Q: What surface of this bacterial PhoU family protein does the minibinder cover?

Target sequence: MRNKFDEQLDHLNDEMVEMGNLCEQVISGAINITIADHDDNKVQEVLDIDAEIDRKEREIENICMKLLLRQQPVARDLRLISSALKMISDMERIGDQAADIVELSKYVKTVKSNTNKLRRNVQGSY

Starting binder: SKLEEAVKELEEVKKELKESIKKMKVIKPEEFKPYLSTNGSPFSGYFKRLDEIAKELIEALKKED

In silico complex, binder last:
């Protein structure tokens, strides 16, 4: 019982670290897409990492629920679990924002490309 | 350009986030509290900086109208 509770706390910490690693990876993917040539496969990689962040959030929520259902959780444990739930919410938003940045950056590139083509075509038609 | 500014800020956020993850890796469960009990986690700050990048890109698109 107590060893299983401590194992769940260790597991929570490991999963929190892994979710943080996924946040780093999604930001790295967004950087690569923002500065590089358009590549739908790389956009999909960012979206897949964002989805993995969502799955990790649900896994951590389940760990937190199991900890809350343990007999006699002390105030320290409740504060820790509450803080973890807030933190994973913030991490999930990092994933959402990285995906949004990728979409916005691709659209900015597309609008500039179309404007350049229109300007060139008008000048070249004469 | 706005895209270059976005990349620079994304790289800064990534660097700072990696350091936050390293601190989290060394914390035992009973020590976990100080990182989560501060007013706003560092991840809240990182998310807000990404939100600002998105707002700057939206503003760039509005100028094309």
């Amino acid at each position: 019982m107590r060893n299983k509770f401590d194992e769940q706390l260790d597991h929570l910490n490991d999963e929190m670290v892994e979710m943080g690693n996924l946040c780093e990876q999604v930001i790295s993917g967004a950087i690569n897409i923002t500065i590089a040539d358009h590549d739908d496969n790389k956009v999909q990689e960012v979206l897949d990492i964002d989805a993995e962040i969502d799955r990790k959030e649900r896994e951590i929520e389940n760990i937190c629920m199991k900890l809350l259902l343990r007999q006699q959780p002390v105030a320290r444990d409740l504060r820790l679990i509450s803080s973890a739930l807030k933190m994973i919410s913030d991490m999930e938003r990092i994933g959402d924002q990285a995906a949004d940045i990728v979409e916005l950056s691709k659209y900015v590139k597309t609008v500039k490309s179309n404007t350049n083509k229109l300007r060139r075509n008008v000048q070249g038609s004469y | 350009s706005k895209l270059e500014e976005a990349v620079k800020e994304l790289e800064e956020v990534k660097k700072e986030l990696k350091e936050s993850i390293k601190k989290m890796k060394v914390i035992k469960p009973e020590e976990f509290k100080p990182y989560l009990s501060t007013n706003g986690s560092p991840f809240s700050g990182y998310f807000k900086r990404l939100d600002e990048i998105a707002k700057e890109l939206i503003e760039a698109l509005k100028k094309e109208d």

A: A helical face, with hydrophobic residues such as I31, M87, I94, I101 and V108 among polar ones such as E24, D90 and Q97. The binder lays three helices against it. All structures and changes in binding here are computed, with nothing measured.

Q: How does the binder mutant L36V/F43L fare?

A: It ranks lower than the start. In helix 2, V36 only grazes the target's R79 and S83, whereas leucine rested against S83. In helix 3, L43 keeps the target's M87 and M91 but loses D90 and I94. Both smaller side chains probably fill the interface less well.

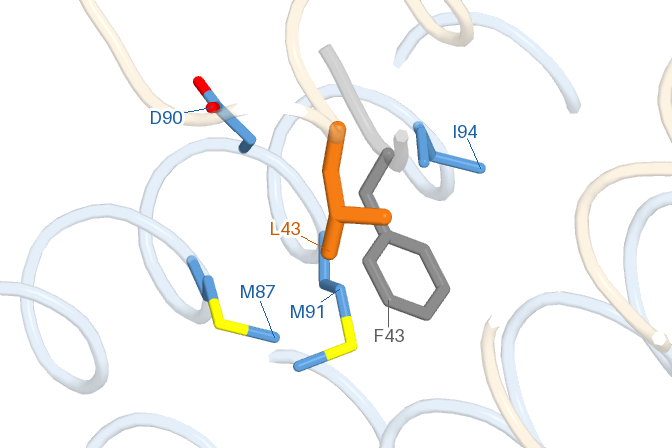
F43L beside target M87, D90, M91 and I94, with the old side chain gray, the new one orange and target residues blue. Here and below, any dashes link polar atoms that lie close in one sampled model; the discussion ignores those that don't recur across predictions.

Q: What about F32W/A60E?

A: Predicted affinity rises, and this becomes the baseline. F32 in helix 2 lay against the target's L80; the broader tryptophan reaches L12, N13, M16, A84 and M87, a mostly nonpolar patch. In helix 3, E60 forms a salt bridge with the target's K112, where alanine had no lasting contact. Either mutation could be responsible.

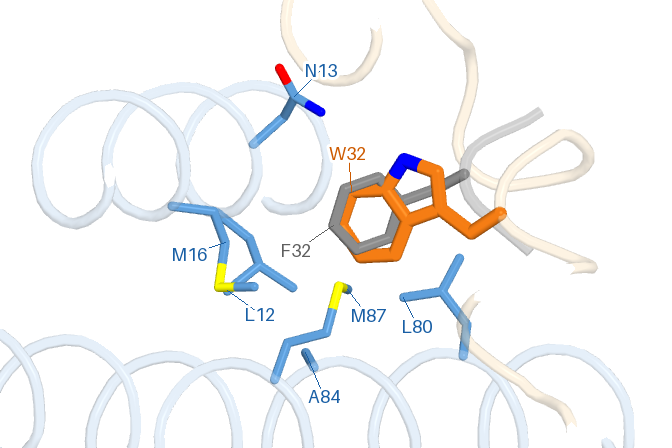
F32W with target L12, N13, M16, L80, A84 and M87.

Q: And E30W/F43V?

A: Predicted binding is weaker than the baseline's. Position 30 in helix 2 trades the target's R76 for L80, while V43 loses M87 and I94. A short valine plausibly cannot span what the ring covered.

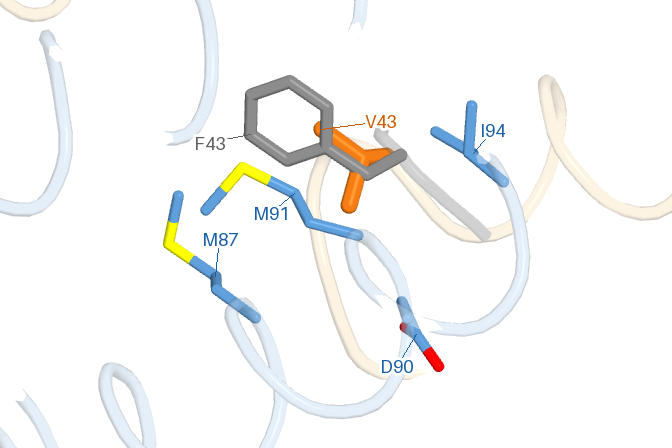
F43V near target M87, D90, M91 and I94.

Q: What does L36A/F43L do?

A: Predicted affinity falls. A36 still touches the target's S83, but L43 again misses I94, and the binder's E60 loses its salt bridge. This fits a preference for a ring at 43, though that position never changes alone.

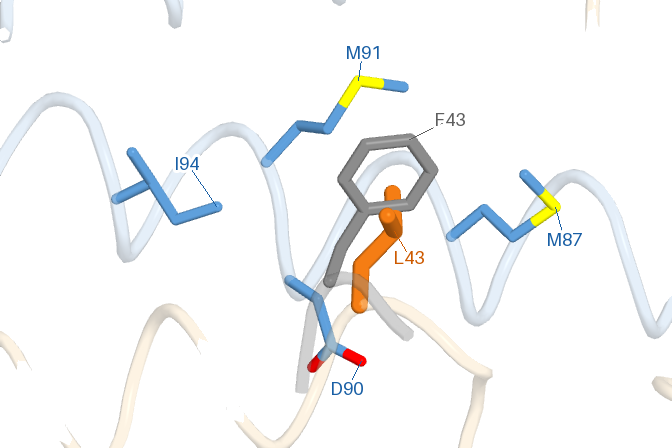
F43L against target M87, D90, M91 and I94.

Q: How about L3N/L61M?

A: It ranks far lower. L3, early in helix 1, touched the target's T34, S105, V108 and K109; polar asparagine keeps only T34. M61 in helix 3 preserves leucine's contacts with target Y107 and V108, so position 3 is the likelier cause.

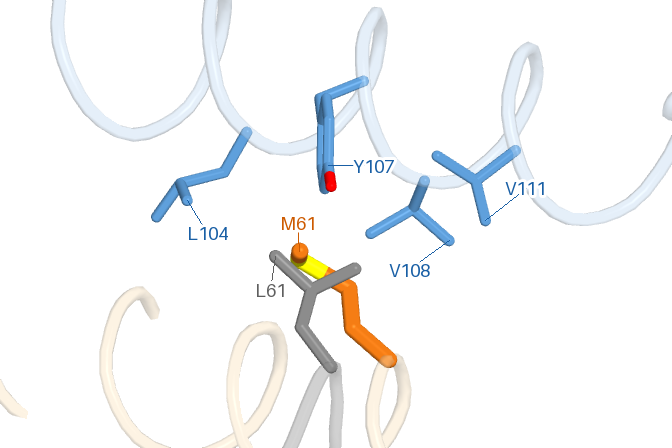
L61M with target L104, Y107, V108 and V111.

Q: What happens with E11K/L57R?

A: Predicted binding is much weaker, and the binder has no reliable placement. E11 in helix 1 lay against the target's I31, and L57 in helix 3 against L104 and S105. Arginine's charge may be hard to accommodate beside that leucine.

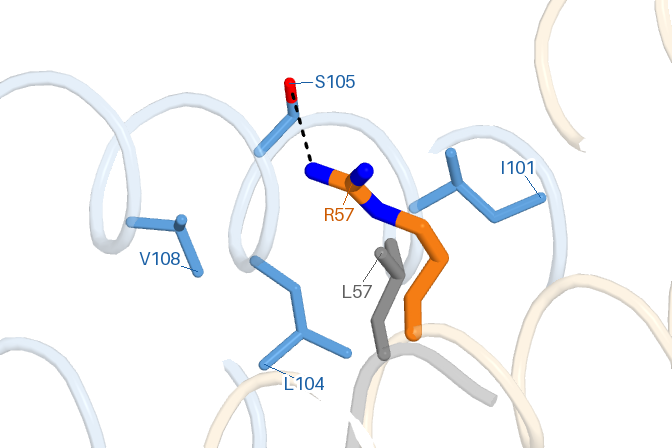
L57R among target I101, L104, S105 and V108.

Q: And V13K/L17I, in helix 1?

A: Predicted affinity falls sharply, leaving the binding arrangement uncertain. V13 only brushed the target's I27, while L17 sat against C23 and E24. The added charge or isoleucine's branching near the backbone might disturb packing, but no dependable new contacts settle it.

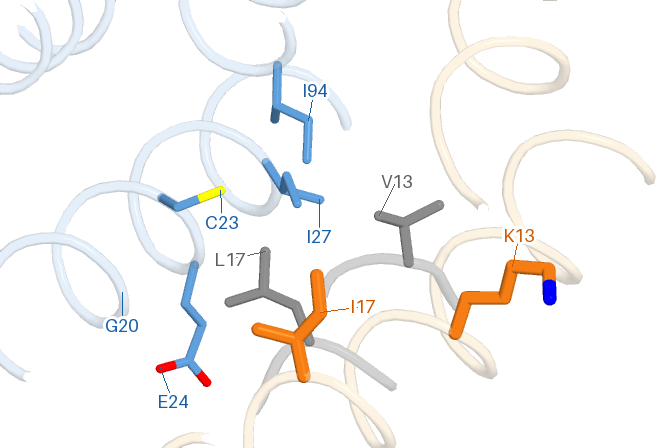
L17I and V13K near target G20, C23, E24, I27 and I94.

Q: Where does F43V/L50S rank?

A: Far lower, with no trustworthy model of the complex. F43 covered the target's M87, D90, M91 and I94, and L50, also in helix 3, met Q97, A98 and I101. Shrinking both presumably strips away central hydrophobic packing.

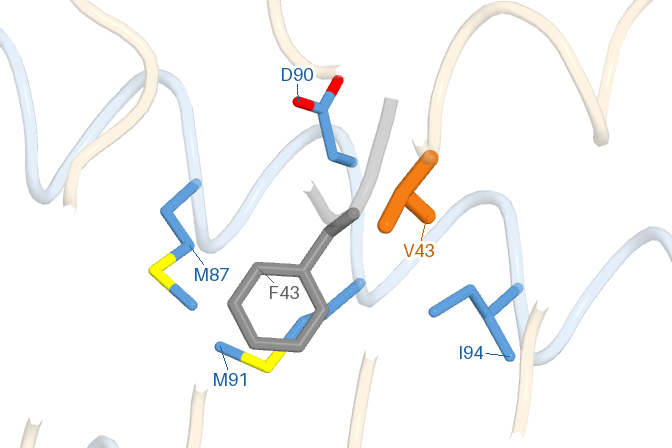
F43V beside target M87, D90, M91 and I94.

Q: What about K25E/K33G?

A: Predicted binding is stronger, making this the baseline, with F32W/A60E retained. E25 in helix 1 touches the target's V17 just as lysine did. K33 in helix 2 had no stable contact, and glycine only skims target R79 and S83. Removing positive charge near that arginine might help, but the contacts do not explain the gain.

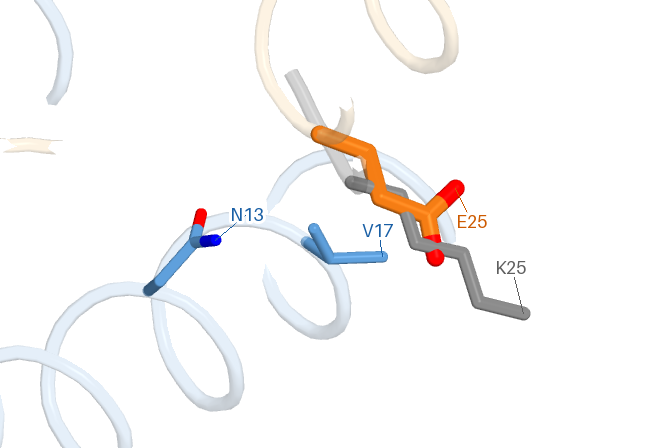
K25E with target N13 and V17.

Q: How does L50K/E64N compare?

A: It ranks far below the new baseline. K50 keeps the target's Q97 and I101 but loses I27 and I94, nonpolar neighbors that probably suit a charge poorly. Near the binder's C-terminus, N64 exchanges contact with target V111 for a backbone hydrogen bond with R119. The binder's L3 also loses contacts.

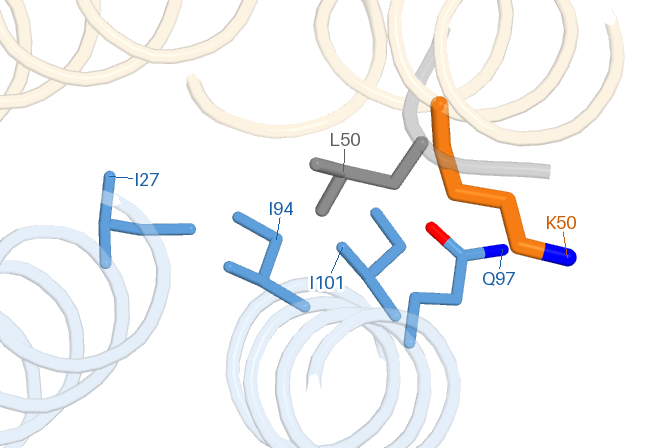
L50K among target I27, I94, Q97 and I101.

Q: And E11K/N39I?

A: Predicted affinity is essentially unchanged, so the baseline stays. K11 touches the target's I31 as glutamate did, and position 39 in helix 2 has no persistent contact either way. This suggests L57R was the main problem in E11K/L57R, although the baseline differed.

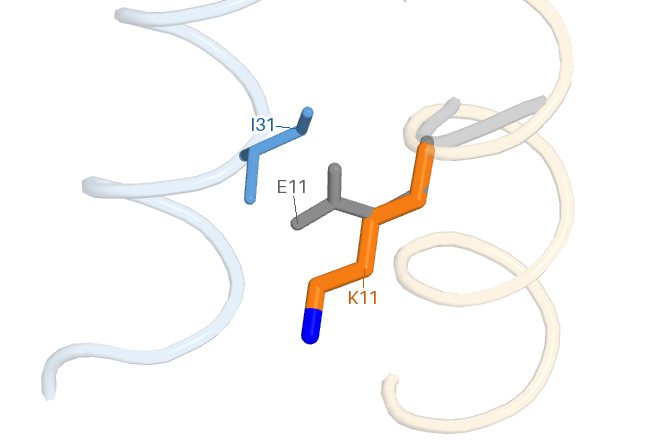
E11K next to target I31.

Q: What comes of V26E/P29R?

A: Weaker predicted binding. Position 26 in helix 1 makes no regular contact before or after. In helix 2, R29 gains salt bridges with the target's D6 and D10 and keeps L9, but gives up proline's contacts with N13 and L80. Exposed salt bridges may not repay that lost packing.

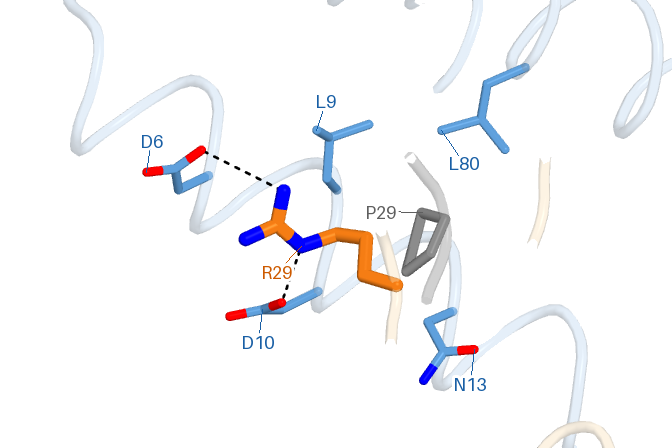
P29R with target D6, L9, D10, N13 and L80.

Q: What if P29R is paired with L50K?

A: Predicted affinity drops steeply, and the binder's position becomes uncertain. Charged side chains replace both the proline against target L9 and L80 and the leucine among I27, I94 and I101, probably disrupting both nonpolar patches.

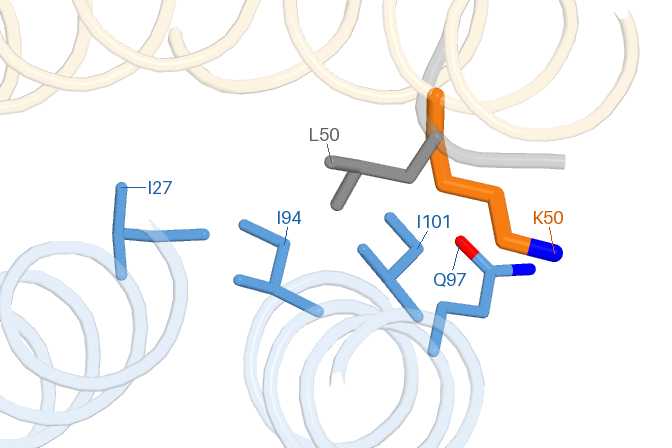
L50K near target I27, I94, Q97 and I101.

Q: How does L10R/K14M do?

A: This helix 1 mutant ranks much lower. R10 keeps the target's I31 but loses A30 and I101. M14 cannot make lysine's salt bridge to target E24 and also loses the hydrogen bond to S28. The binder's L3 sheds contacts too, suggesting the helix shifts.

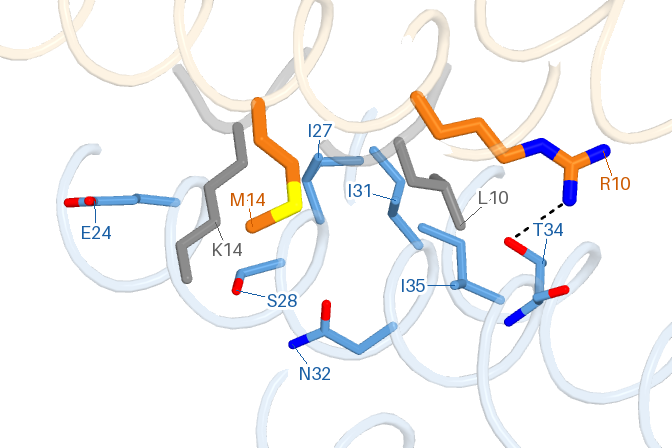
K14M and L10R with target E24, I27, S28, I31, N32, T34 and I35.

Q: And Y46F/E64V, in helix 3?

A: Predicted binding holds about level, and the baseline stands. F46 still meets the target's I94, and V64 still meets V111. Neither the tyrosine hydroxyl nor the glutamate charge seems essential.

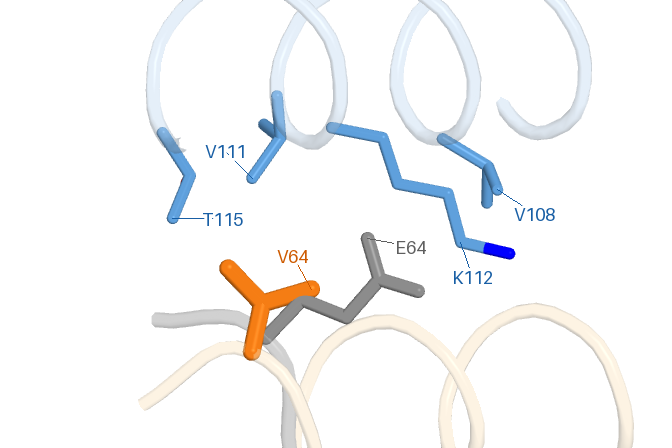
E64V near target V108, V111, K112 and T115.

Q: What about L10R/L50F?

A: Predicted affinity falls. R10 leaves the target's A30, I31 and I101 to hydrogen-bond with T34 and touch I35, and the binder's L3 again loses contacts. F50 keeps target I27, I94 and Q97 but misses I101. The new hydrogen bonds apparently do not make up for the lost packing.

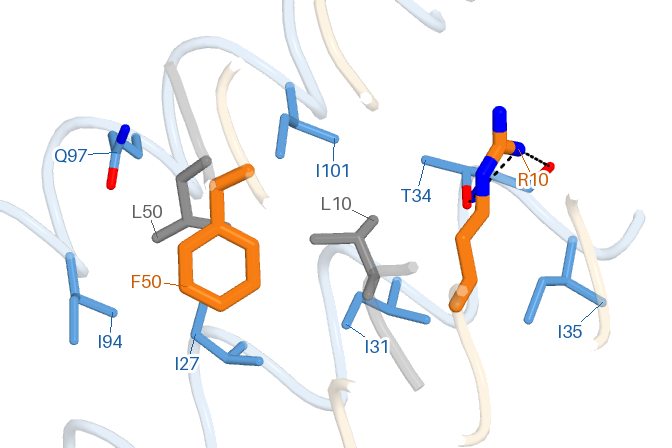
L50F and L10R with target I27, I31, T34, I35, I94, Q97 and I101.

Q: Which design is best overall?

A: The one carrying K25E/F32W/K33G/A60E, which ranks far higher than the start and has a confidently predicted interface. Its E60 rests against the target's V108, without the earlier salt bridge to K112.

Final binder: SKLEEAVKELEEVKKELKESIKKMEVIKPEEWGPYLSTNGSPFSGYFKRLDEIAKELIEELKKED

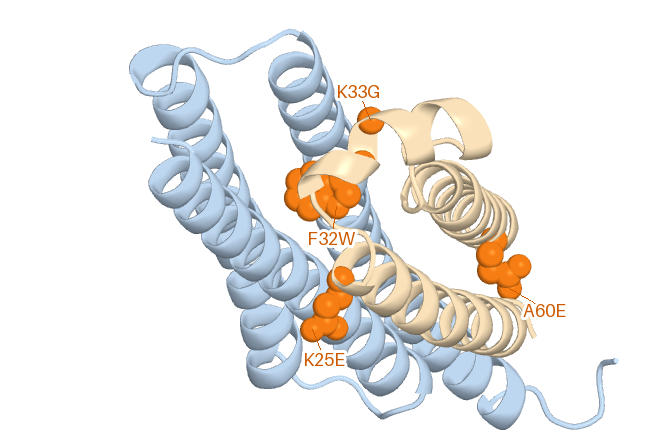
The final complex, with the target pale blue, the binder pale orange and side chains that differ from the start as orange spheres.

Q: What does this target want from a binder?

A: The predictions favor hydrophobic coverage along the face, though paired mutations leave individual contributions uncertain. That means binder leucines at 3 against target V108, at 10 against I31 and I101, at 50 among I27, I94 and I101, and at 57 against L104. Aromatics suit 32, where tryptophan reaches target L12, L80 and M87, and 43, where phenylalanine covers M87 and M91.

They also favor keeping the binder's L17, P29 and L36, along with K14 for its polar links to target E24 and S28. The E25/G33 pair helps for unclear reasons, while binder positions 11, 39, 46 and 64 tolerate some change. The predictions argue against shrinking F43 or putting charged or polar side chains into the nonpolar sites, even when they offer new salt bridges or hydrogen bonds.